The target is a bacterial protein containing a ribbon-helix-helix CopG domain, with the sequence: MEMGRTTKVVGFSVPPALEREMELVAKQERRTKSELFREMFRLYKRFRQQQDQEDEAWVMNLIREAKEEQATNPKSPDELVADLKAFAYEFSKRAKELGITGKDVNRIIYESRKRWGTA

The starting design is a 68-residue minibinder with the sequence: SDDDIVDAVAEIVAEELEEAKENGESIDDALDKAAKRILGLIKEYDDDDDDLIEDVAHILKFLIRLLQ

The site is largely helical and lies in the C-terminal part of the target. It offers hydrophobic side chains, including W58, L62, L80, L84, F87, F91 and I108, interspersed with charged ones such as E56, E65, K67, E69 and R94. All three binder helices engage it, the third most extensively. Every statement about binding here rests on computed structures and outcomes, with no experimental measurement behind it. Each step applies its substitutions to the running best, initially the starting design, and is judged against it.

The first step, R65K+L66A, gives a large predicted loss. In the starting design, binder R65 forms a salt bridge with target E69 and hydrogen bonds with Q70 and the backbone of N73, while binder L66 rests against target P77, L80 and V81. Lysine offers fewer hydrogen-bond donors than arginine, and alanine much less surface than leucine. Either could matter, but the variant cannot be placed reliably on the target.

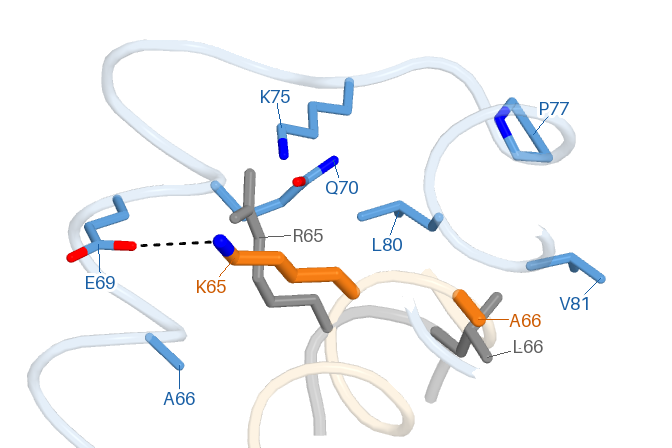
Binder R65K+L66A near target E69, Q70, P77, L80 and V81, with old side chains in gray, new ones in orange and target residues in blue. Here and below, any dashes link polar atoms that lie close in one sampled model; the text counts only contacts that most of the models share.

With R37E+L60V, predicted binding is weaker. Binder R37 originally donates a hydrogen bond to the backbone of target I109 and lies against S112, and binder L60 touches target L62. Glutamate cannot donate that bond and valine has a shorter reach, although without a dependable model of the complex these explanations remain inferences.

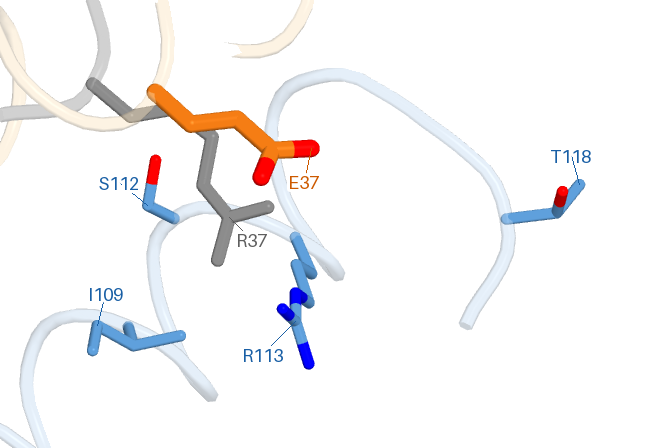
Binder R37E beside target I109, S112 and R113.

K61Q is strongly disfavored by the calculation. Binder K61 lies across target L62, E65 and A66 and forms salt bridges with E65 and E69, whereas the glutamine variant has no well-defined binding mode. The loss belongs to this one substitution, and probably reflects the removal of a positive charge from an acidic patch.

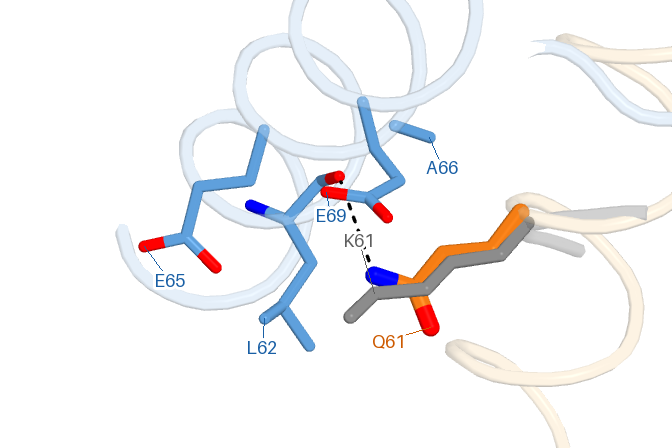
Binder K61Q among target L62, E65, A66 and E69.

R37I+L63K is predicted to be severely damaging. Isoleucine cannot reproduce the hydrogen bond from binder R37 to the target backbone, and lysine puts a charge where binder L63 meets target L84. No trustworthy structure emerges, and the two possible costs cannot be separated. The starting design is still the running best.

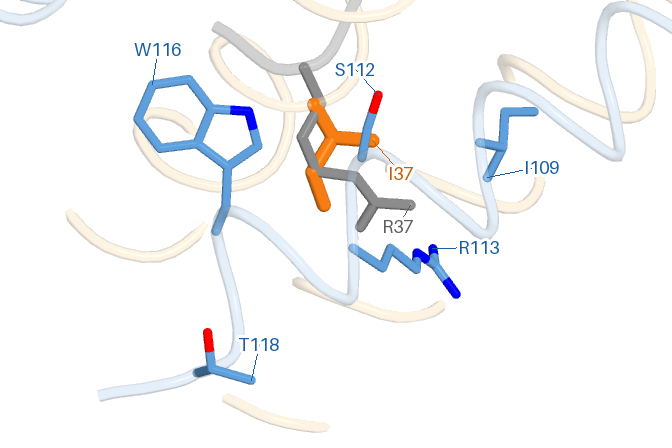
Binder R37I with target I109, S112, R113 and W116.

H58R brings a predicted gain and is carried forward. Both the histidine and the arginine lie against target F87, so the contacts do not explain the difference. Arginine can interact with an aromatic ring through its aliphatic stem or its flat cationic head, which may make it the better partner here.

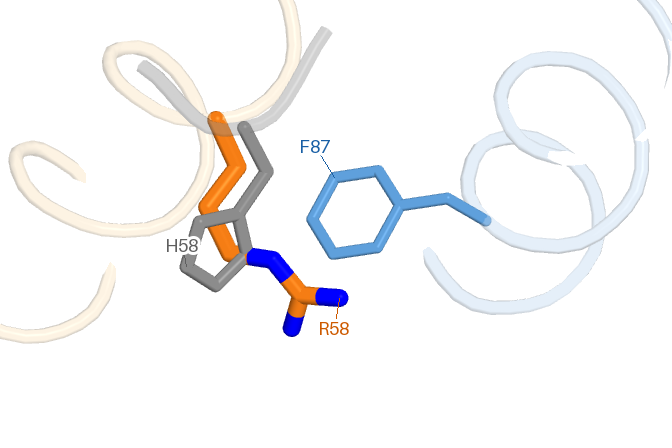
Binder H58R next to target F87.

D49N+F62L is computed to be favorable, and the variant becomes the running best. In a binder loop, position 49 gives up a salt bridge with target R94 and only grazes L98. Leucine at binder position 62 keeps the contacts with target D83 and L84 but, in this model, not F87. Elsewhere, binder R37 gains a hydrogen bond to target S112 and binder E44 a salt bridge with target R107. Since both substituted positions lose contacts, the benefit may come from a wider adjustment of the interface, and neither can be credited alone.

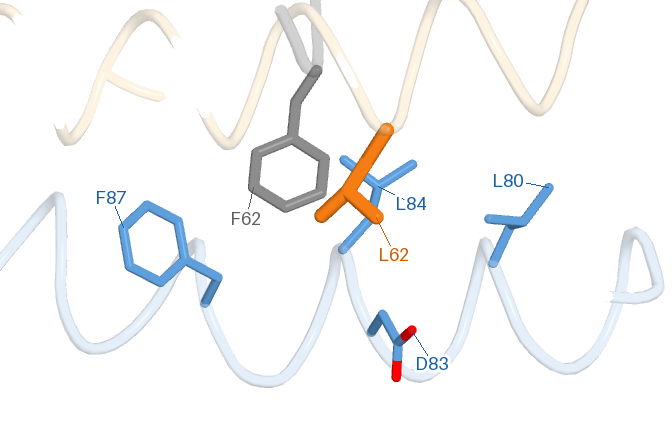
Binder F62L near target L80, D83, L84 and F87.

Predicted binding is far weaker after L60Q+L66R, which is set aside. Binder L60 had covered target W58 and L62, and binder L66 the patch formed by target P77, L80 and V81. The variant finds no convincing placement, plausibly because polar and charged groups are costly to bury against these nonpolar surfaces.

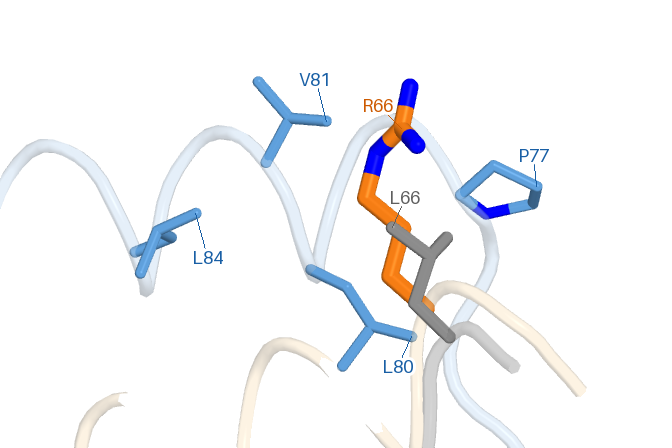
Binder L66R facing target P77, L80, V81 and L84.

The calculation favors A57R+I64V, and both substitutions join the running best. Binder A57 touched only target W58. Arginine keeps that contact, hydrogen-bonds to the W58 backbone, extends over target L62 and forms a salt bridge with E65. At binder position 64, valine meets target I63 and A66 just as isoleucine did. The arginine, well matched to a hydrophobic surface with an acidic edge, is the likelier source of the gain, though it is not tested alone.

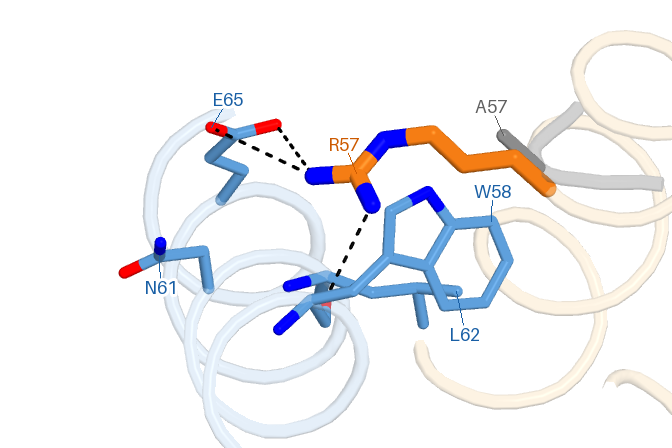
Binder A57R alongside target W58, N61, L62 and E65.

D55F+I59Y leaves predicted binding about the same and is not retained. Phenylalanine at binder position 55 stays against target F87, F91 and R94 but forfeits the salt bridge with R94. Tyrosine at 59 adds target L84 and A88 to the existing contacts with F87 and F91. Broader packing may offset the lost charge pair.

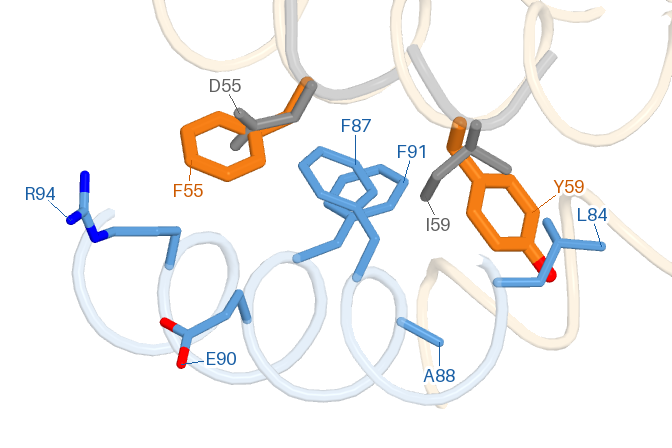
Binder D55F+I59Y against target L84, F87, A88, F91 and R94.

D4N+R65K is predicted to be tolerated, without displacing the running best. Binder position 4 loses its hydrogen bond to target S92. Lysine at 65 preserves the packing and the salt bridge with target E69, but not the hydrogen bonds to Q70 and N73. Those bonds therefore seem dispensable, which points to L66A as the main liability in the first step, although the surrounding sequence has since changed.

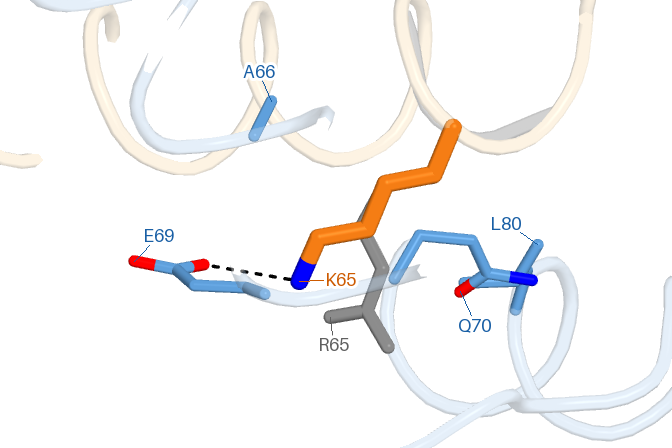
Binder R65K near target A66, E69, Q70 and L80, with the old binder superimposed on the new pose.

The calculation is essentially indifferent to E11Q+E44D, so neither is kept. Binder position 11 exchanges a salt bridge with target R113 for contact with I109. At binder position 44, the shorter aspartate loses the salt bridge with target R107 and the contact with I108, but also avoids the like charge of E111. These charge pairs appear to contribute little on balance, as is common when water competes for them.

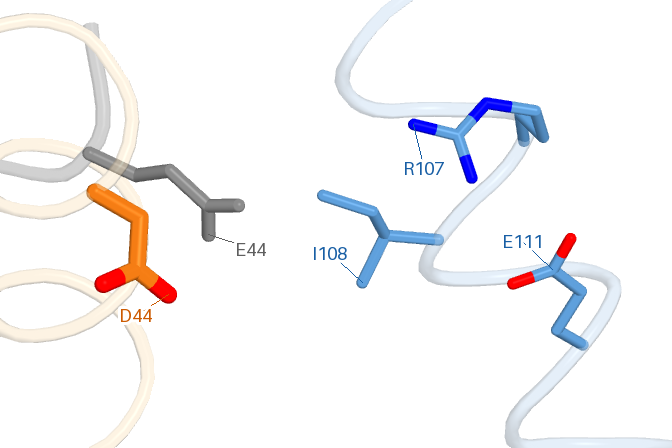
Binder E44D beside target R107, I108 and E111.

For D4N+E11D there is no appreciable predicted change, and the running best stands. Binder N4 merely brushes target S92, to which the aspartate was hydrogen-bonded, and binder D11 fails to maintain the salt bridge with target R113. This supports the inference that neither interaction is essential.

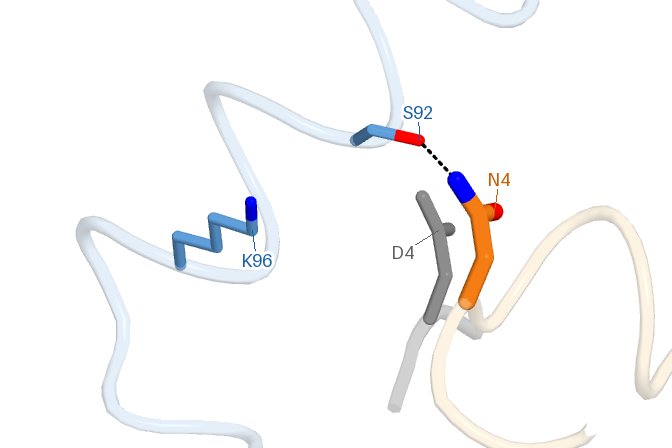
Binder D4N near target S92 and K96.

L31I+R57N is computed to be roughly neutral and is not adopted. Isoleucine at binder position 31 makes fuller contact with target I63. Asparagine at 57 still touches target W58 but loses the backbone hydrogen bond, the L62 contact and the E65 salt bridge. Either the new packing compensates, or binder R57 matters less than its contacts suggest.

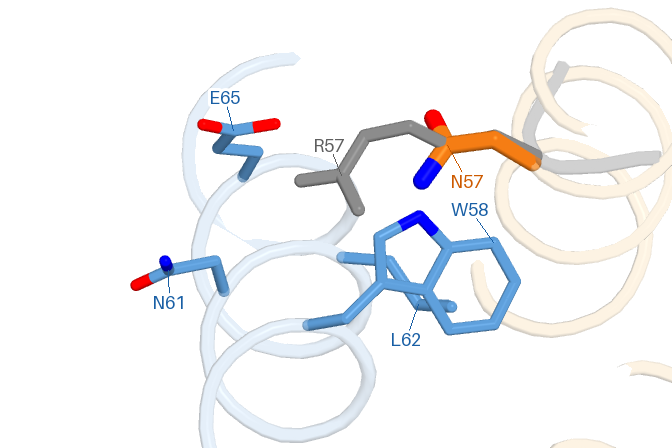
Binder R57N with target W58, N61, L62 and E65.

Predicted binding is stronger with D32E+L41F+D46A, and all three are carried forward. The longer glutamate at binder position 32 reaches beyond target V59 to M60 and I63, despite approaching the like charge of E56. Phenylalanine at 41 keeps target I108 and adds W116, while alanine at 46 skims target I100 where the aspartate had no stable partner. Binder R37 also engages more fully, regaining its hydrogen bond to the backbone of target I109. Greater nonpolar burial is a reasonable explanation, but the share of each substitution is unknown.

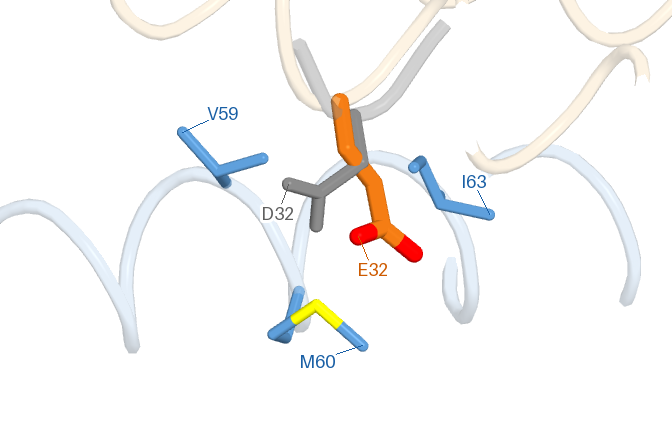
Binder D32E against target V59, M60 and I63.

D28R+I59F produces a predicted loss and is discarded. Reversing the charge at binder position 28 turns a salt bridge with target K67 into a close approach of positive charges. Phenylalanine at 59 keeps target L84 and F87 but trades F91 for A88. Repulsion, a poorer fit of the ring, or both could be responsible.

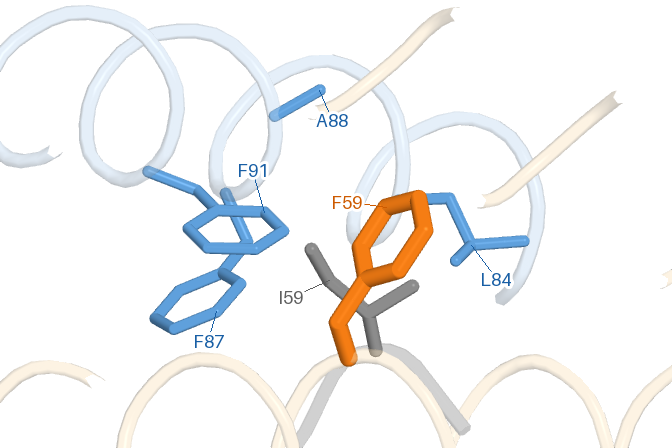
Binder I59F among target L84, F87, A88 and F91.

D4L+R37Y+L60I is heavily disfavored by the calculation and is not kept. Leucine at binder position 4 loses a hydrogen bond to target S92 and a salt bridge with K96. Tyrosine at 37 remains against target S112, R113 and W116, with a backbone hydrogen bond to S112, but loses the bond to I109 and the contact with G117. Isoleucine at 60 still meets target L62. Suspicion falls on R37Y because every replacement of that arginine accompanies a loss, although none is made in isolation.

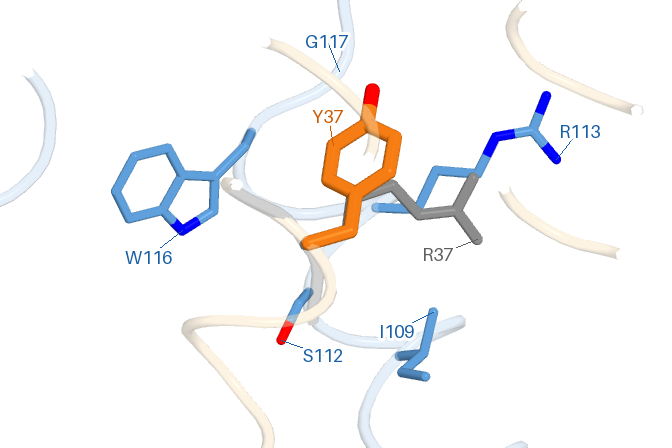
Binder R37Y beside target I109, S112, R113, W116 and G117.

Q68L makes little difference to predicted binding, and the glutamine stays. Leucine at the binder's C-terminus retains contact with target K67 and adds Q70. A nonpolar side chain probably gains little from such polar neighbors at the end of a chain.

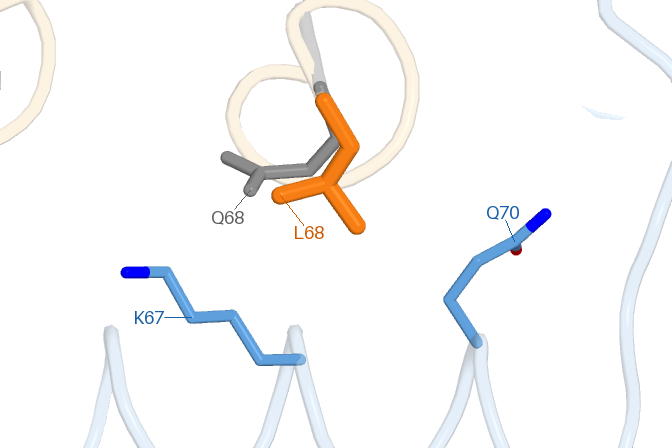
Binder Q68L next to target K67 and Q70.

D28F is predicted to be tolerated but offers no advantage, leaving the running best unchanged. Phenylalanine replaces the salt bridge to target K67 with packing against I63 and K67, while binder E32 loses its contacts with target M60 and I63. The exchange seems even, and suggests that position 28 does not require a negative charge.

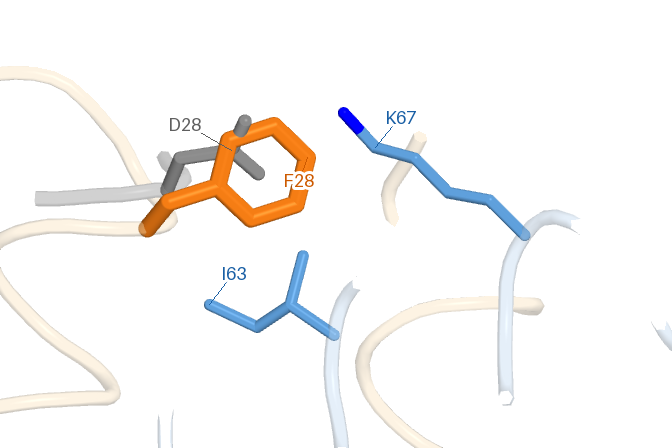
Binder D28F near target I63 and K67.

The overall best design carries D32E+L41F+D46A+D49N+A57R+H58R+F62L+I64V. Its predicted binding is far stronger than that of the starting design, and its interface is modelled with confidence.

Its sequence is: SDDDIVDAVAEIVAEELEEAKENGESIDDALEKAAKRILGFIKEYADDNDDLIEDVRRILKLLVRLLQ

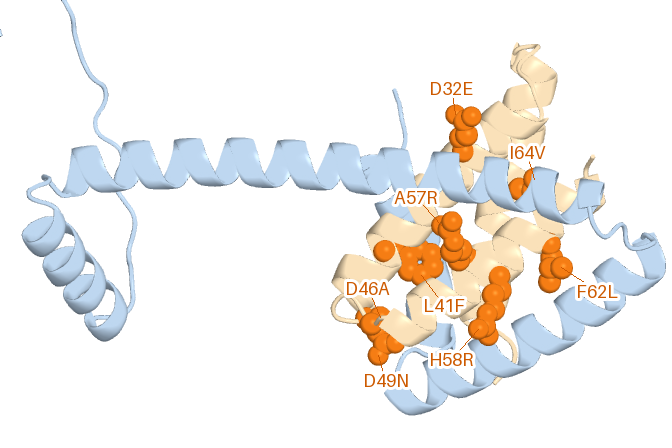
The whole final complex, with the target in pale blue, the binder in pale orange and the side chains that differ from the start as orange spheres.

For this target, the predictions favor a binder whose third helix combines a hydrophobic face with well-placed positive charges. Binder L52, V56, I59, L62, L63 and L66 cover the target's nonpolar surface from P77 to L98, while binder I53, L60 and V64 meet target W58, L62 and A66. Variants that shrink L66, or put polar or charged groups at 60, 63 or 66, all show large predicted losses, though each has a second substitution. Larger rings at 59 bring no predicted benefit in the combinations tried.

The clearest single-residue preferences are for lysine over glutamine at binder position 61, facing target E65 and E69, and for arginine over histidine at 58, against target F87. Either lysine or arginine appears to serve at 65, and arginine at 57 suits its surroundings without being indispensable. On the second helix, the predictions favor keeping binder R37 against the backbone of target I109, and favor the combination in which binder E32 and F41 reach target M60, I63 and W116. The acidic residues at binder positions 4, 11, 28 and 44 each accept some replacement, although a positive charge at 28, beside target K67, is best avoided on the present calculations.